# Substitutions in a minibinder against 5-hydroxyisourate hydrolase

The binder covers a surface of 5-hydroxyisourate hydrolase, from Pseudomonadota, formed by the enzyme's C-terminal strand and a neighbouring, largely hydrophobic patch. The 63-residue minibinder pairs its first strand with that target strand and lays its first helix across the patch. Every structure and outcome here is computed, and none is measured.

Target sequence: MAGITTHVLDLANGRPMAGVRIELFDLGTTPPTLLAQALSNADGRTDEPMLAAQAARPGDFELRFAVGEHFKDSNALAEVVPVRFTVFDPTQHYHVPLLCSPWCFSTYRGS

Starting binder: GIEEVEILKRIEEIIVEEYKKGKEVLRLYLLLKYKDKIIEVDLYNPSLEEVEEVLEEIKKEVQ

Computed backbone of the complex, before any changes:
């Protein structure tokens, strides 16, 4: 199914990371346009896609993950992790998970 | 140290599972803070072998 989805995993314990504020921006405007915001749920996902299939379109997008509050009182790498990606074919599903810890974050784009 | 190596092992396990399912990894990005430096990796369409080699190099660097 077309659209943009995400998943947040805590690298320190290997479990989903709930309560992370996630924002999706369209970088095609200046300033970028906020398209959606959500909190990760108990499964580390969002209850609805960050971009619904009906709204799918080509463009440059950025997911922003506010992980700083989850890594209290640490030398956290970042308060907010930005993940930029380009949608070339909006009929494809874009799943962009974040794997994170205070000192490391990683993302990948799977098929 | 031990904590960094364990984090890298978890990342590797997650990515290897994608390959085992017959899926493609179209991009792998990693940013790791270690001591006074930032290690950054950005791979596009890597093979499993490339992922394993890069992660092993980082593990050696943070040991």
């Amino acid at each position: 199914m077309a659209g943009i989805t995400t998943h947040v995993l805590d690298l320190a314990n290997g479990r989903p990371m709930a309560g992370v504020r996630i924002e999706l921006f369209d970088l095609g405007t200046t300033p970028p346009t906020l398209l959606a915001q959500a909190l990760s749920n108990a499964d580390g996902r969002t209850d609805e896609p960050m971009l619904a299939a009906q709204a799918a379109r080509p463009g440059d997008f950025e997911l922003r993950f506010a992980v700083g509050e989850h890594f209290k009182d640490s030398n956290a790498l970042a308060e907010v992790v930005p993940v930029r990606f380009t949608v070339f074919d909006p009929t494809q599903h874009y799943h962009v998970p974040l794997l994170c810890s205070p000192w490391c974050f990683s993302t990948y784009r799977g098929s | 140290g031990i904590e960094e190596v364990e984090i890298l092992k978890r990342i590797e396990e997650i990515i290897v599972e994608e390959y085992k399912k017959g899926k493609e990894v179209l991009r792998l990005y990693l940013l790791l803070k270690y001591k006074d430096k930032i290690i950054e990796v950005d791979l596009y369409n890597p093979s499993l072998e490339e992922v394993e080699e890069v992660l092993e190099e980082i593990k050696k660097e943070v040991q």

Each step is compared with the baseline, meaning the best design so far. Residues belong to the binder unless marked as the target's.

## Step 1: L26F

Is L26F affinity-enhancing, affinity-reducing or affinity-neutral?

Prediction: Affinity-enhancing, and it joins the baseline. Strand residue L26 forms a backbone hydrogen bond with target R109 and rests against it. Phenylalanine preserves this and also reaches target G110 and S111, so its broad ring probably helps by covering more of the target's C-terminus.

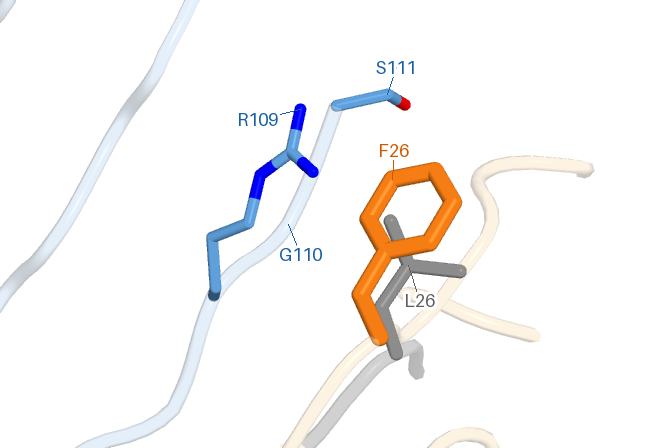
L26F beside target R109, G110 and S111, with the old side chain gray, the new one orange and target residues blue. These views use one predicted model apiece and draw its polar contacts as dashes; the text follows the consensus of the predictions, so the two can differ.

## Step 2: R10Y

What is the binding verdict on R10Y?

Prediction: Unfavorable, with much weaker binding, so R10 stays. This helix arginine hydrogen-bonds to the backbone of target L11 and lies against target L11, N13 and G14. The tyrosine variant cannot be placed reliably. A rigid ring may fit this loop less well than a flexible chain does.

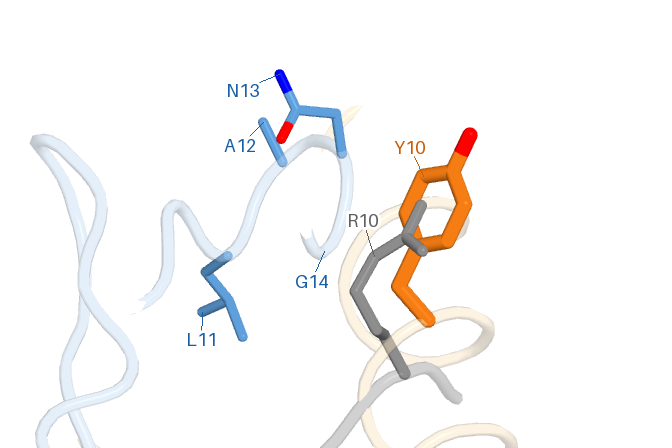
R10Y beside target L11, A12, N13 and G14.

## Step 3: R10D/I11W

Is R10D/I11W expected to increase affinity?

Prediction: No, a large decrease is expected, and the pair is dropped. In the baseline, R10 meets the target loop while helix neighbour I11 nestles against target L11, L99 and S106. The variant has no dependable binding geometry. Either the short, charged aspartate or the bulky tryptophan could be responsible.

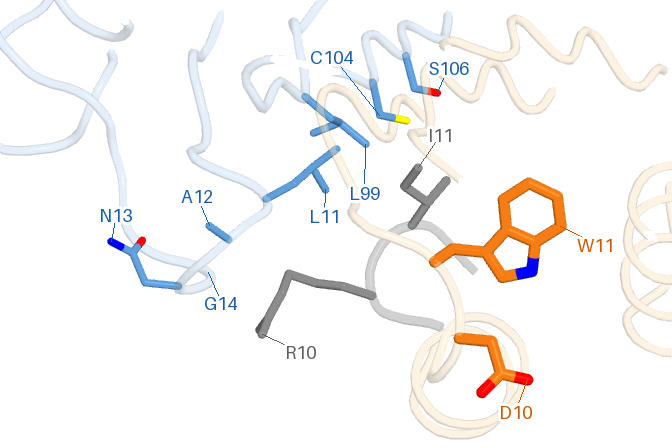
R10D/I11W laid onto the baseline pose, near target L11, G14, L99 and S106.

## Step 4: I14L

How does I14L compare with the baseline in affinity?

Prediction: It falls short and is not kept. From the helix, I14 touches target L99 and Y108, whereas leucine retains only target L99. These side chains are equal in size, which suggests that the position of the branch matters for meeting the tyrosine.

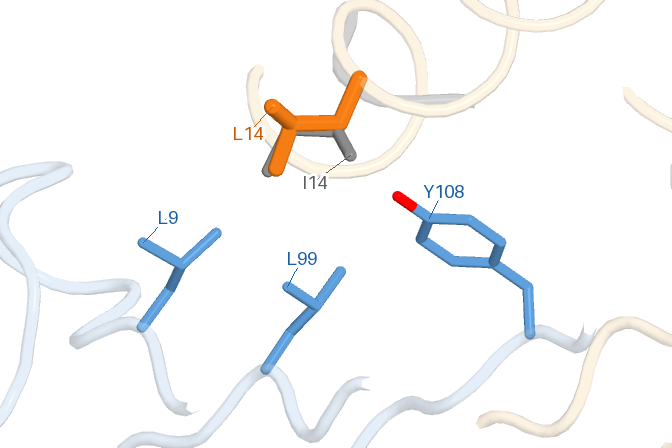
I14L among target L9, L99 and Y108.

## Step 5: R10S/I14L

A colleague thinks R10S/I14L binds more poorly than the baseline. Does it?

Prediction: Yes, weaker binding is expected, and the baseline stands. The short serine loses arginine's hydrogen bond and only grazes target L11. L14 contacts target L9 and L99 but again misses target Y108. A new contact between K33 and target W103 apparently fails to compensate.

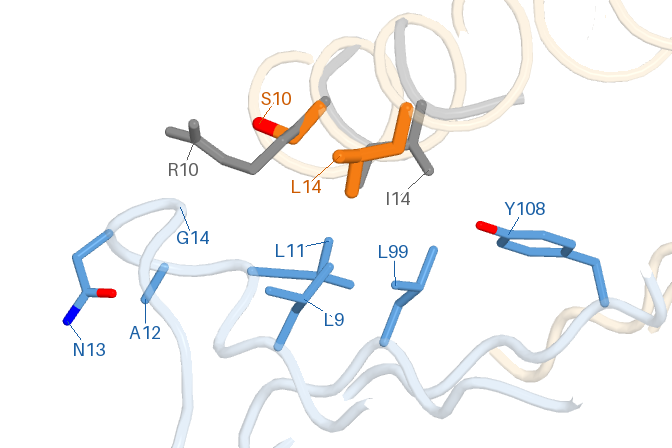
R10S/I14L with target L9, L11, L99 and Y108.

## Step 6: E4T

Does E4T count as enhancing, reducing or neutral for affinity?

Prediction: Neutral, so E4 remains. Glutamate and threonine both merely brush target W103 from this helix position. R10 gains a hydrogen bond to the backbone of target A12, with no evident benefit.

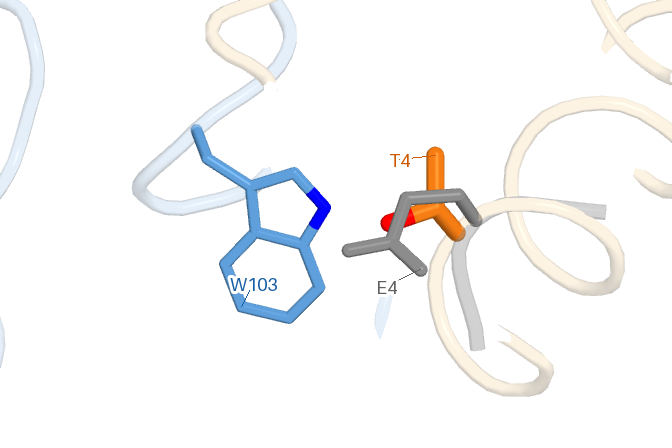
E4T near target W103.

## Step 7: R10M

What is the verdict on binding for R10M?

Prediction: Indifferent, with no real change, and R10 is retained. Methionine gives up the hydrogen bond and the contact with target N13 but still lies along target L11 and G14. A long, flexible chain seems sufficient here, even without a positive charge.

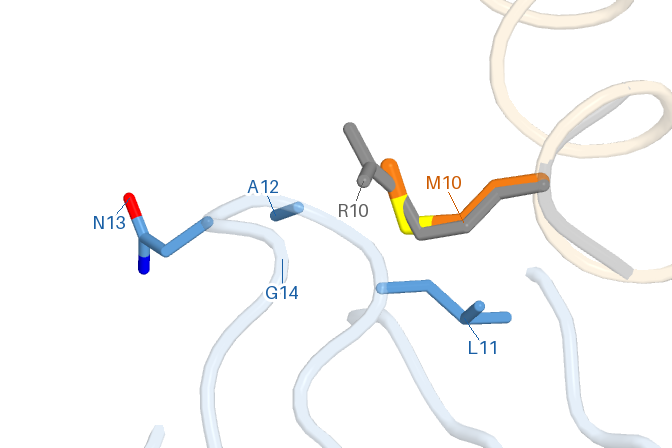
R10M alongside target L11, A12, N13 and G14.

## Step 8: I7V/K23R

Should I7V/K23R raise affinity?

Prediction: Yes, an increase is expected, and both enter the baseline. On the helix, the smaller valine keeps isoleucine's contacts with target L11, W103 and C104. In the loop, arginine only skims target S111, as lysine does. The contacts do not explain the gain, and neither substitution can be credited alone.

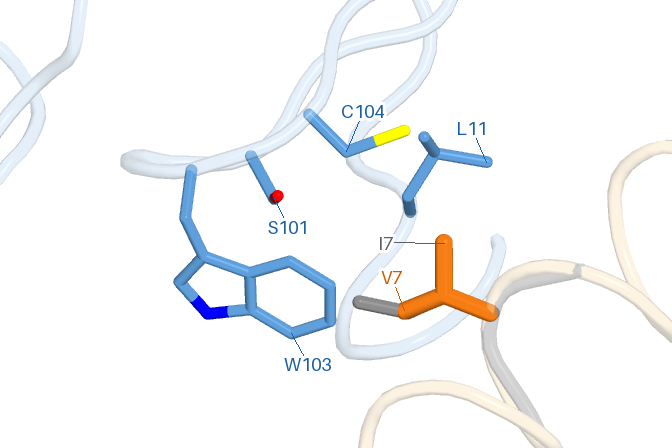
I7V among target L11, S101, W103 and C104.

## Step 9: R23E/E24L

Where does R23E/E24L stand against the baseline in affinity?

Prediction: It falls far short and is discarded. In the baseline loop, R23 hardly meets target S111, while E24 hydrogen-bonds to it through its own backbone. The variant's placement is uncertain. Leucine could in principle make the same bonds, so the cause may be an altered loop shape or the charge reversal next door.

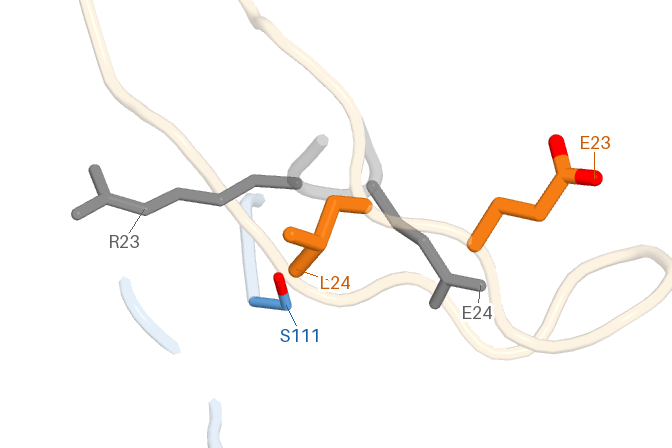
R23E/E24L laid onto the baseline pose, beside target S111.

## Step 10: I14V/L32M

Is it true, as a colleague suspects, that I14V/L32M weakens binding?

Prediction: No, it binds much more strongly and becomes the baseline. V14 keeps isoleucine's contacts with target L99 and Y108, and strand residue M32 keeps leucine's with target W103 and C104. Elsewhere, I11 loses its packing against target L99, as does L30 against target S106. These contacts leave the gain unexplained, and each substitution's share is unknown. Valine does branch at the beta carbon like isoleucine, which may be why both meet the tyrosine that leucine misses.

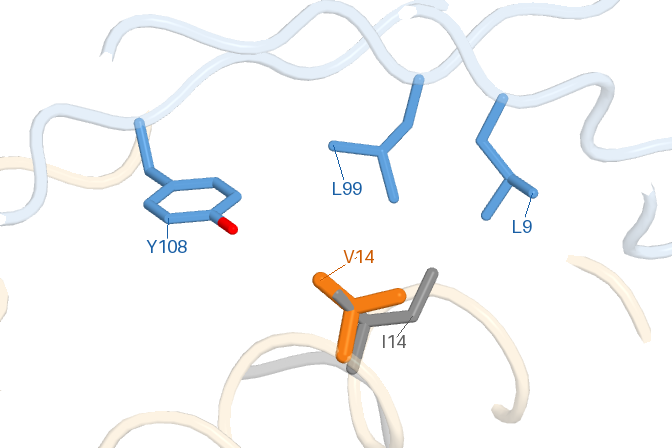
I14V among target L9, L99 and Y108.

## Step 11: E3V/L30Y

Is E3V/L30Y enhancing, reducing or neutral for affinity?

Prediction: Strongly reducing, so neither is kept. In the baseline, helix residue E3 leans on target W103, and strand residue L30 lightly touches target C104, F105 and S106. No trustworthy pose emerges for the variant. Tyrosine might crowd the paired strands, but its effect cannot be separated from valine's.

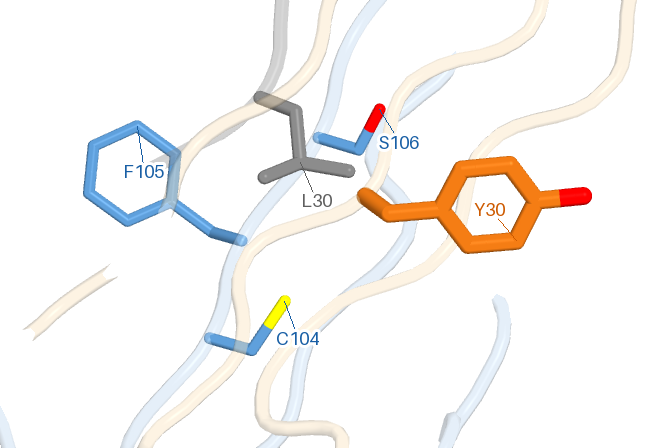
L30Y laid onto the baseline pose, by target C104, F105 and S106.

## Step 12: R10W

What binding verdict does R10W receive?

Prediction: Unfavorable, with far weaker binding, and it is set aside. Tryptophan touches target L11 and G14 but loses target N13 and arginine's hydrogen bonds to the backbone of target L11 and A12. Since methionine is tolerated without such bonds in step 7, ring bulk or rigidity is the likelier cause.

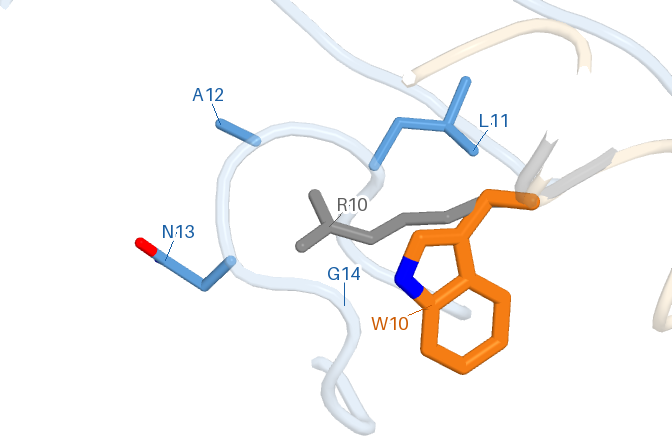
R10W next to target L11, A12, N13 and G14.

## Step 13: F26P/K59I

Is higher affinity expected from F26P/K59I?

Prediction: No, a large decrease is expected, and the baseline holds. Proline still touches target R109 but loses the backbone hydrogen bond to it, along with contacts to target G110 and S111. E24 also loses its bonds to target S111. Position 59, on the second helix, has no lasting target contact with either side chain. Proline is therefore the likelier cause, as it lacks the backbone NH used in strand pairing.

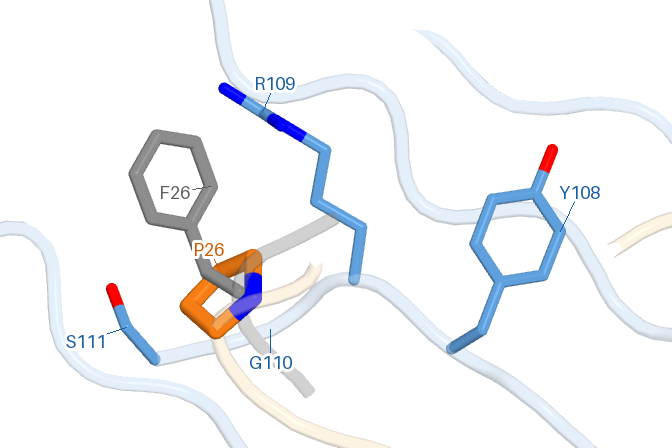
F26P with target Y108, R109, G110 and S111.

## Step 14: E3F/E18R

How does the affinity of E3F/E18R compare with the baseline's?

Prediction: It falls short, and neither is adopted. Helix residue E18 hydrogen-bonds to target Y108, whereas arginine only rests against it. F3 retains little of glutamate's contact with target W103, and E24 and F26 let go of target S111. A carboxylate can accept a hydrogen bond from tyrosine's hydroxyl and arginine cannot, which may explain part of the loss.

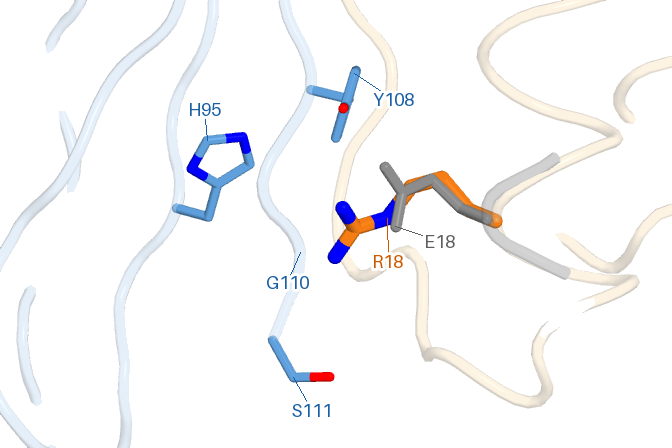
E18R near target H95, Y108, G110 and S111.

## Step 15: V7L/R10F

A colleague expects V7L/R10F to bind more poorly than the baseline. Is that so?

Prediction: Yes, far more poorly, so the pair is dropped. L7 keeps target L11 and W103 but loses target C104. F10 touches target L9, L11, G14 and L99 without arginine's hydrogen bonds, while E4 and M32 come away from target W103. The bulkier pair may shift the helix, although neither substitution is tested alone.

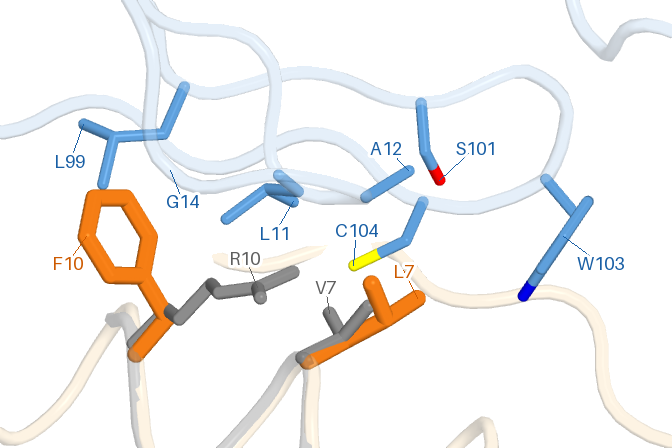
V7L/R10F with target L11, G14, L99, W103 and C104.

## Step 16: R10E/F26L

Which affinity category fits R10E/F26L: enhancing, reducing or neutral?

Prediction: Sharply reducing, and the baseline is unchanged. Glutamate stays against target L11 and G14 but cannot donate arginine's hydrogen bonds to the loop backbone. F26L reverses step 1, giving up target G110 and S111. Both the reversal and the negative charge near backbone carbonyls plausibly contribute.

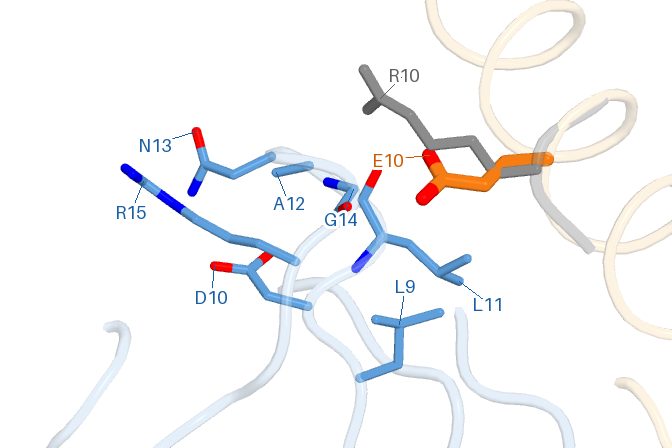
R10E beside the target stretch from L9 to R15.

## Step 17: E3F/Y29H

Is E3F/Y29H likely to increase affinity?

Prediction: No, a steep decrease is expected, and neither is kept. On the strand, H29 preserves tyrosine's backbone hydrogen bonds with target S106 and T107 but loses its packing against target F105 and T107. F3 leaves target W103, and R27 loses its bond to the backbone of target R84. E3F also appears in the milder loss of step 14, hinting that the smaller, more polar histidine is costly.

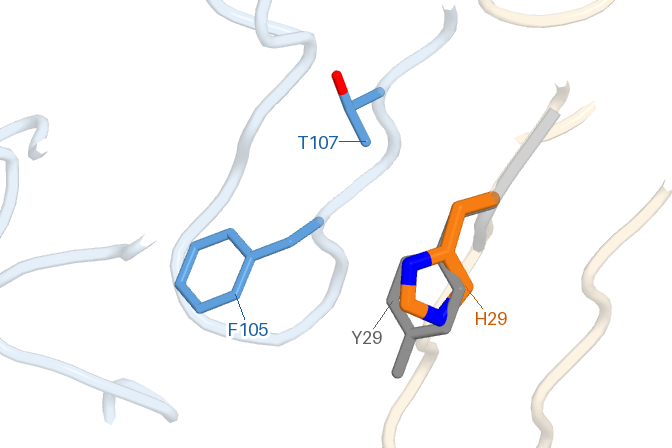
Y29H beside target F105 and T107.

## Step 18: V7F

What is the binding verdict for V7F?

Prediction: Unfavorable, with much weaker binding, so V7 stays. Phenylalanine keeps valine's partners and adds target C100 and S101. However, E3 loses target W103, and R10 loses target N13 and G14. The ring probably wedges the helix out of position, showing that a side chain can touch more of the target yet fit less well.

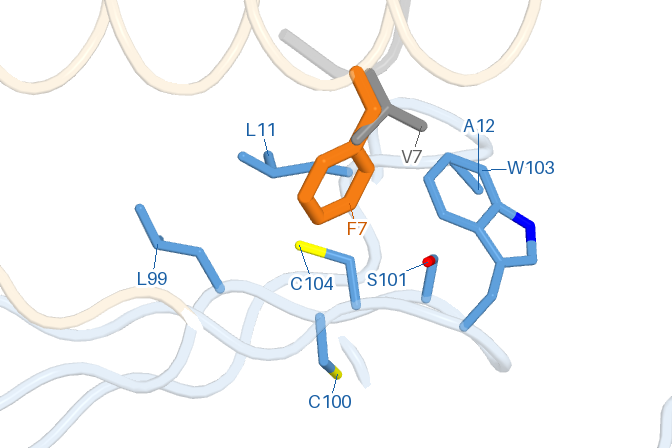
V7F among target L11, C100, S101, W103 and C104.

## Step 19: L28W

How does L28W fare against the baseline in affinity?

Prediction: It outperforms the baseline and is kept. Strand residue L28 makes only glancing contact with target S106, T107 and Y108. Tryptophan settles against target Y108 and hydrogen-bonds to target S106, presumably through its ring NH. I11, V14 and L30 also gain contacts with target L99, L9 and S106, respectively. The large ring appears to fill space that leucine leaves open.

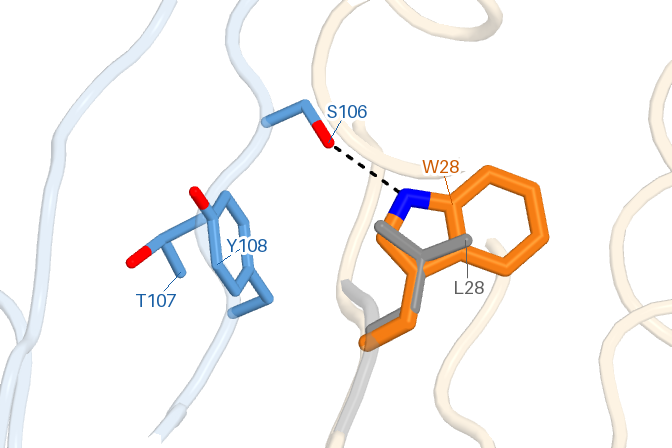
L28W alongside target S106, T107 and Y108.

## The final design: I7V/I14V/K23R/L26F/L28W/L32M

The best design combines steps 1, 8, 10 and 19. It is predicted to bind far more strongly than the starting binder, and its interface is modelled with confidence.

Final binder: GIEEVEVLKRIEEVIVEEYKKGREVFRWYLLMKYKDKIIEVDLYNPSLEEVEEVLEEIKKEVQ

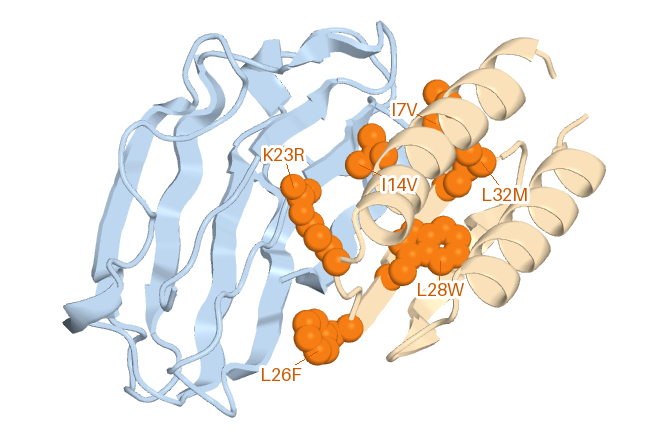
The whole final complex, with the target pale blue, the binder pale orange and side chains that differ from the start as orange spheres.

## What this target wants from a binder

The predictions favor an uninterrupted binder strand paired with the target from W103 to S111. Backbone hydrogen bonds from positions 24, 26, 27, 29, 31 and 33 carry that pairing. Aromatic side chains suit particular places along it: phenylalanine at 26 covers the target's C-terminus, tryptophan at 28 meets target S106 and Y108, and tyrosine at 29 lies on target F105 and T107. Leucine at 30 and 31 and methionine at 32 continue the hydrophobic contact.

On the helix, the predictions favor compact, beta-branched hydrophobic residues at 7, 11 and 14, facing the patch around target L11 and L99. The valines at 7 and 14 each arrive with a partner substitution, so their individual value is uncertain. Position 10 prefers a long, flexible chain such as arginine or methionine, and glutamate at 18 supplies a hydrogen-bond partner for target Y108.

The clearest things to avoid are aromatic rings at 7 or 10 and leucine at 14. Paired substitutions also argue, less directly, against proline at 26, acidic residues at 10, large rings at 11 or 30, arginine at 18, histidine at 29 and R23E/E24L in the loop.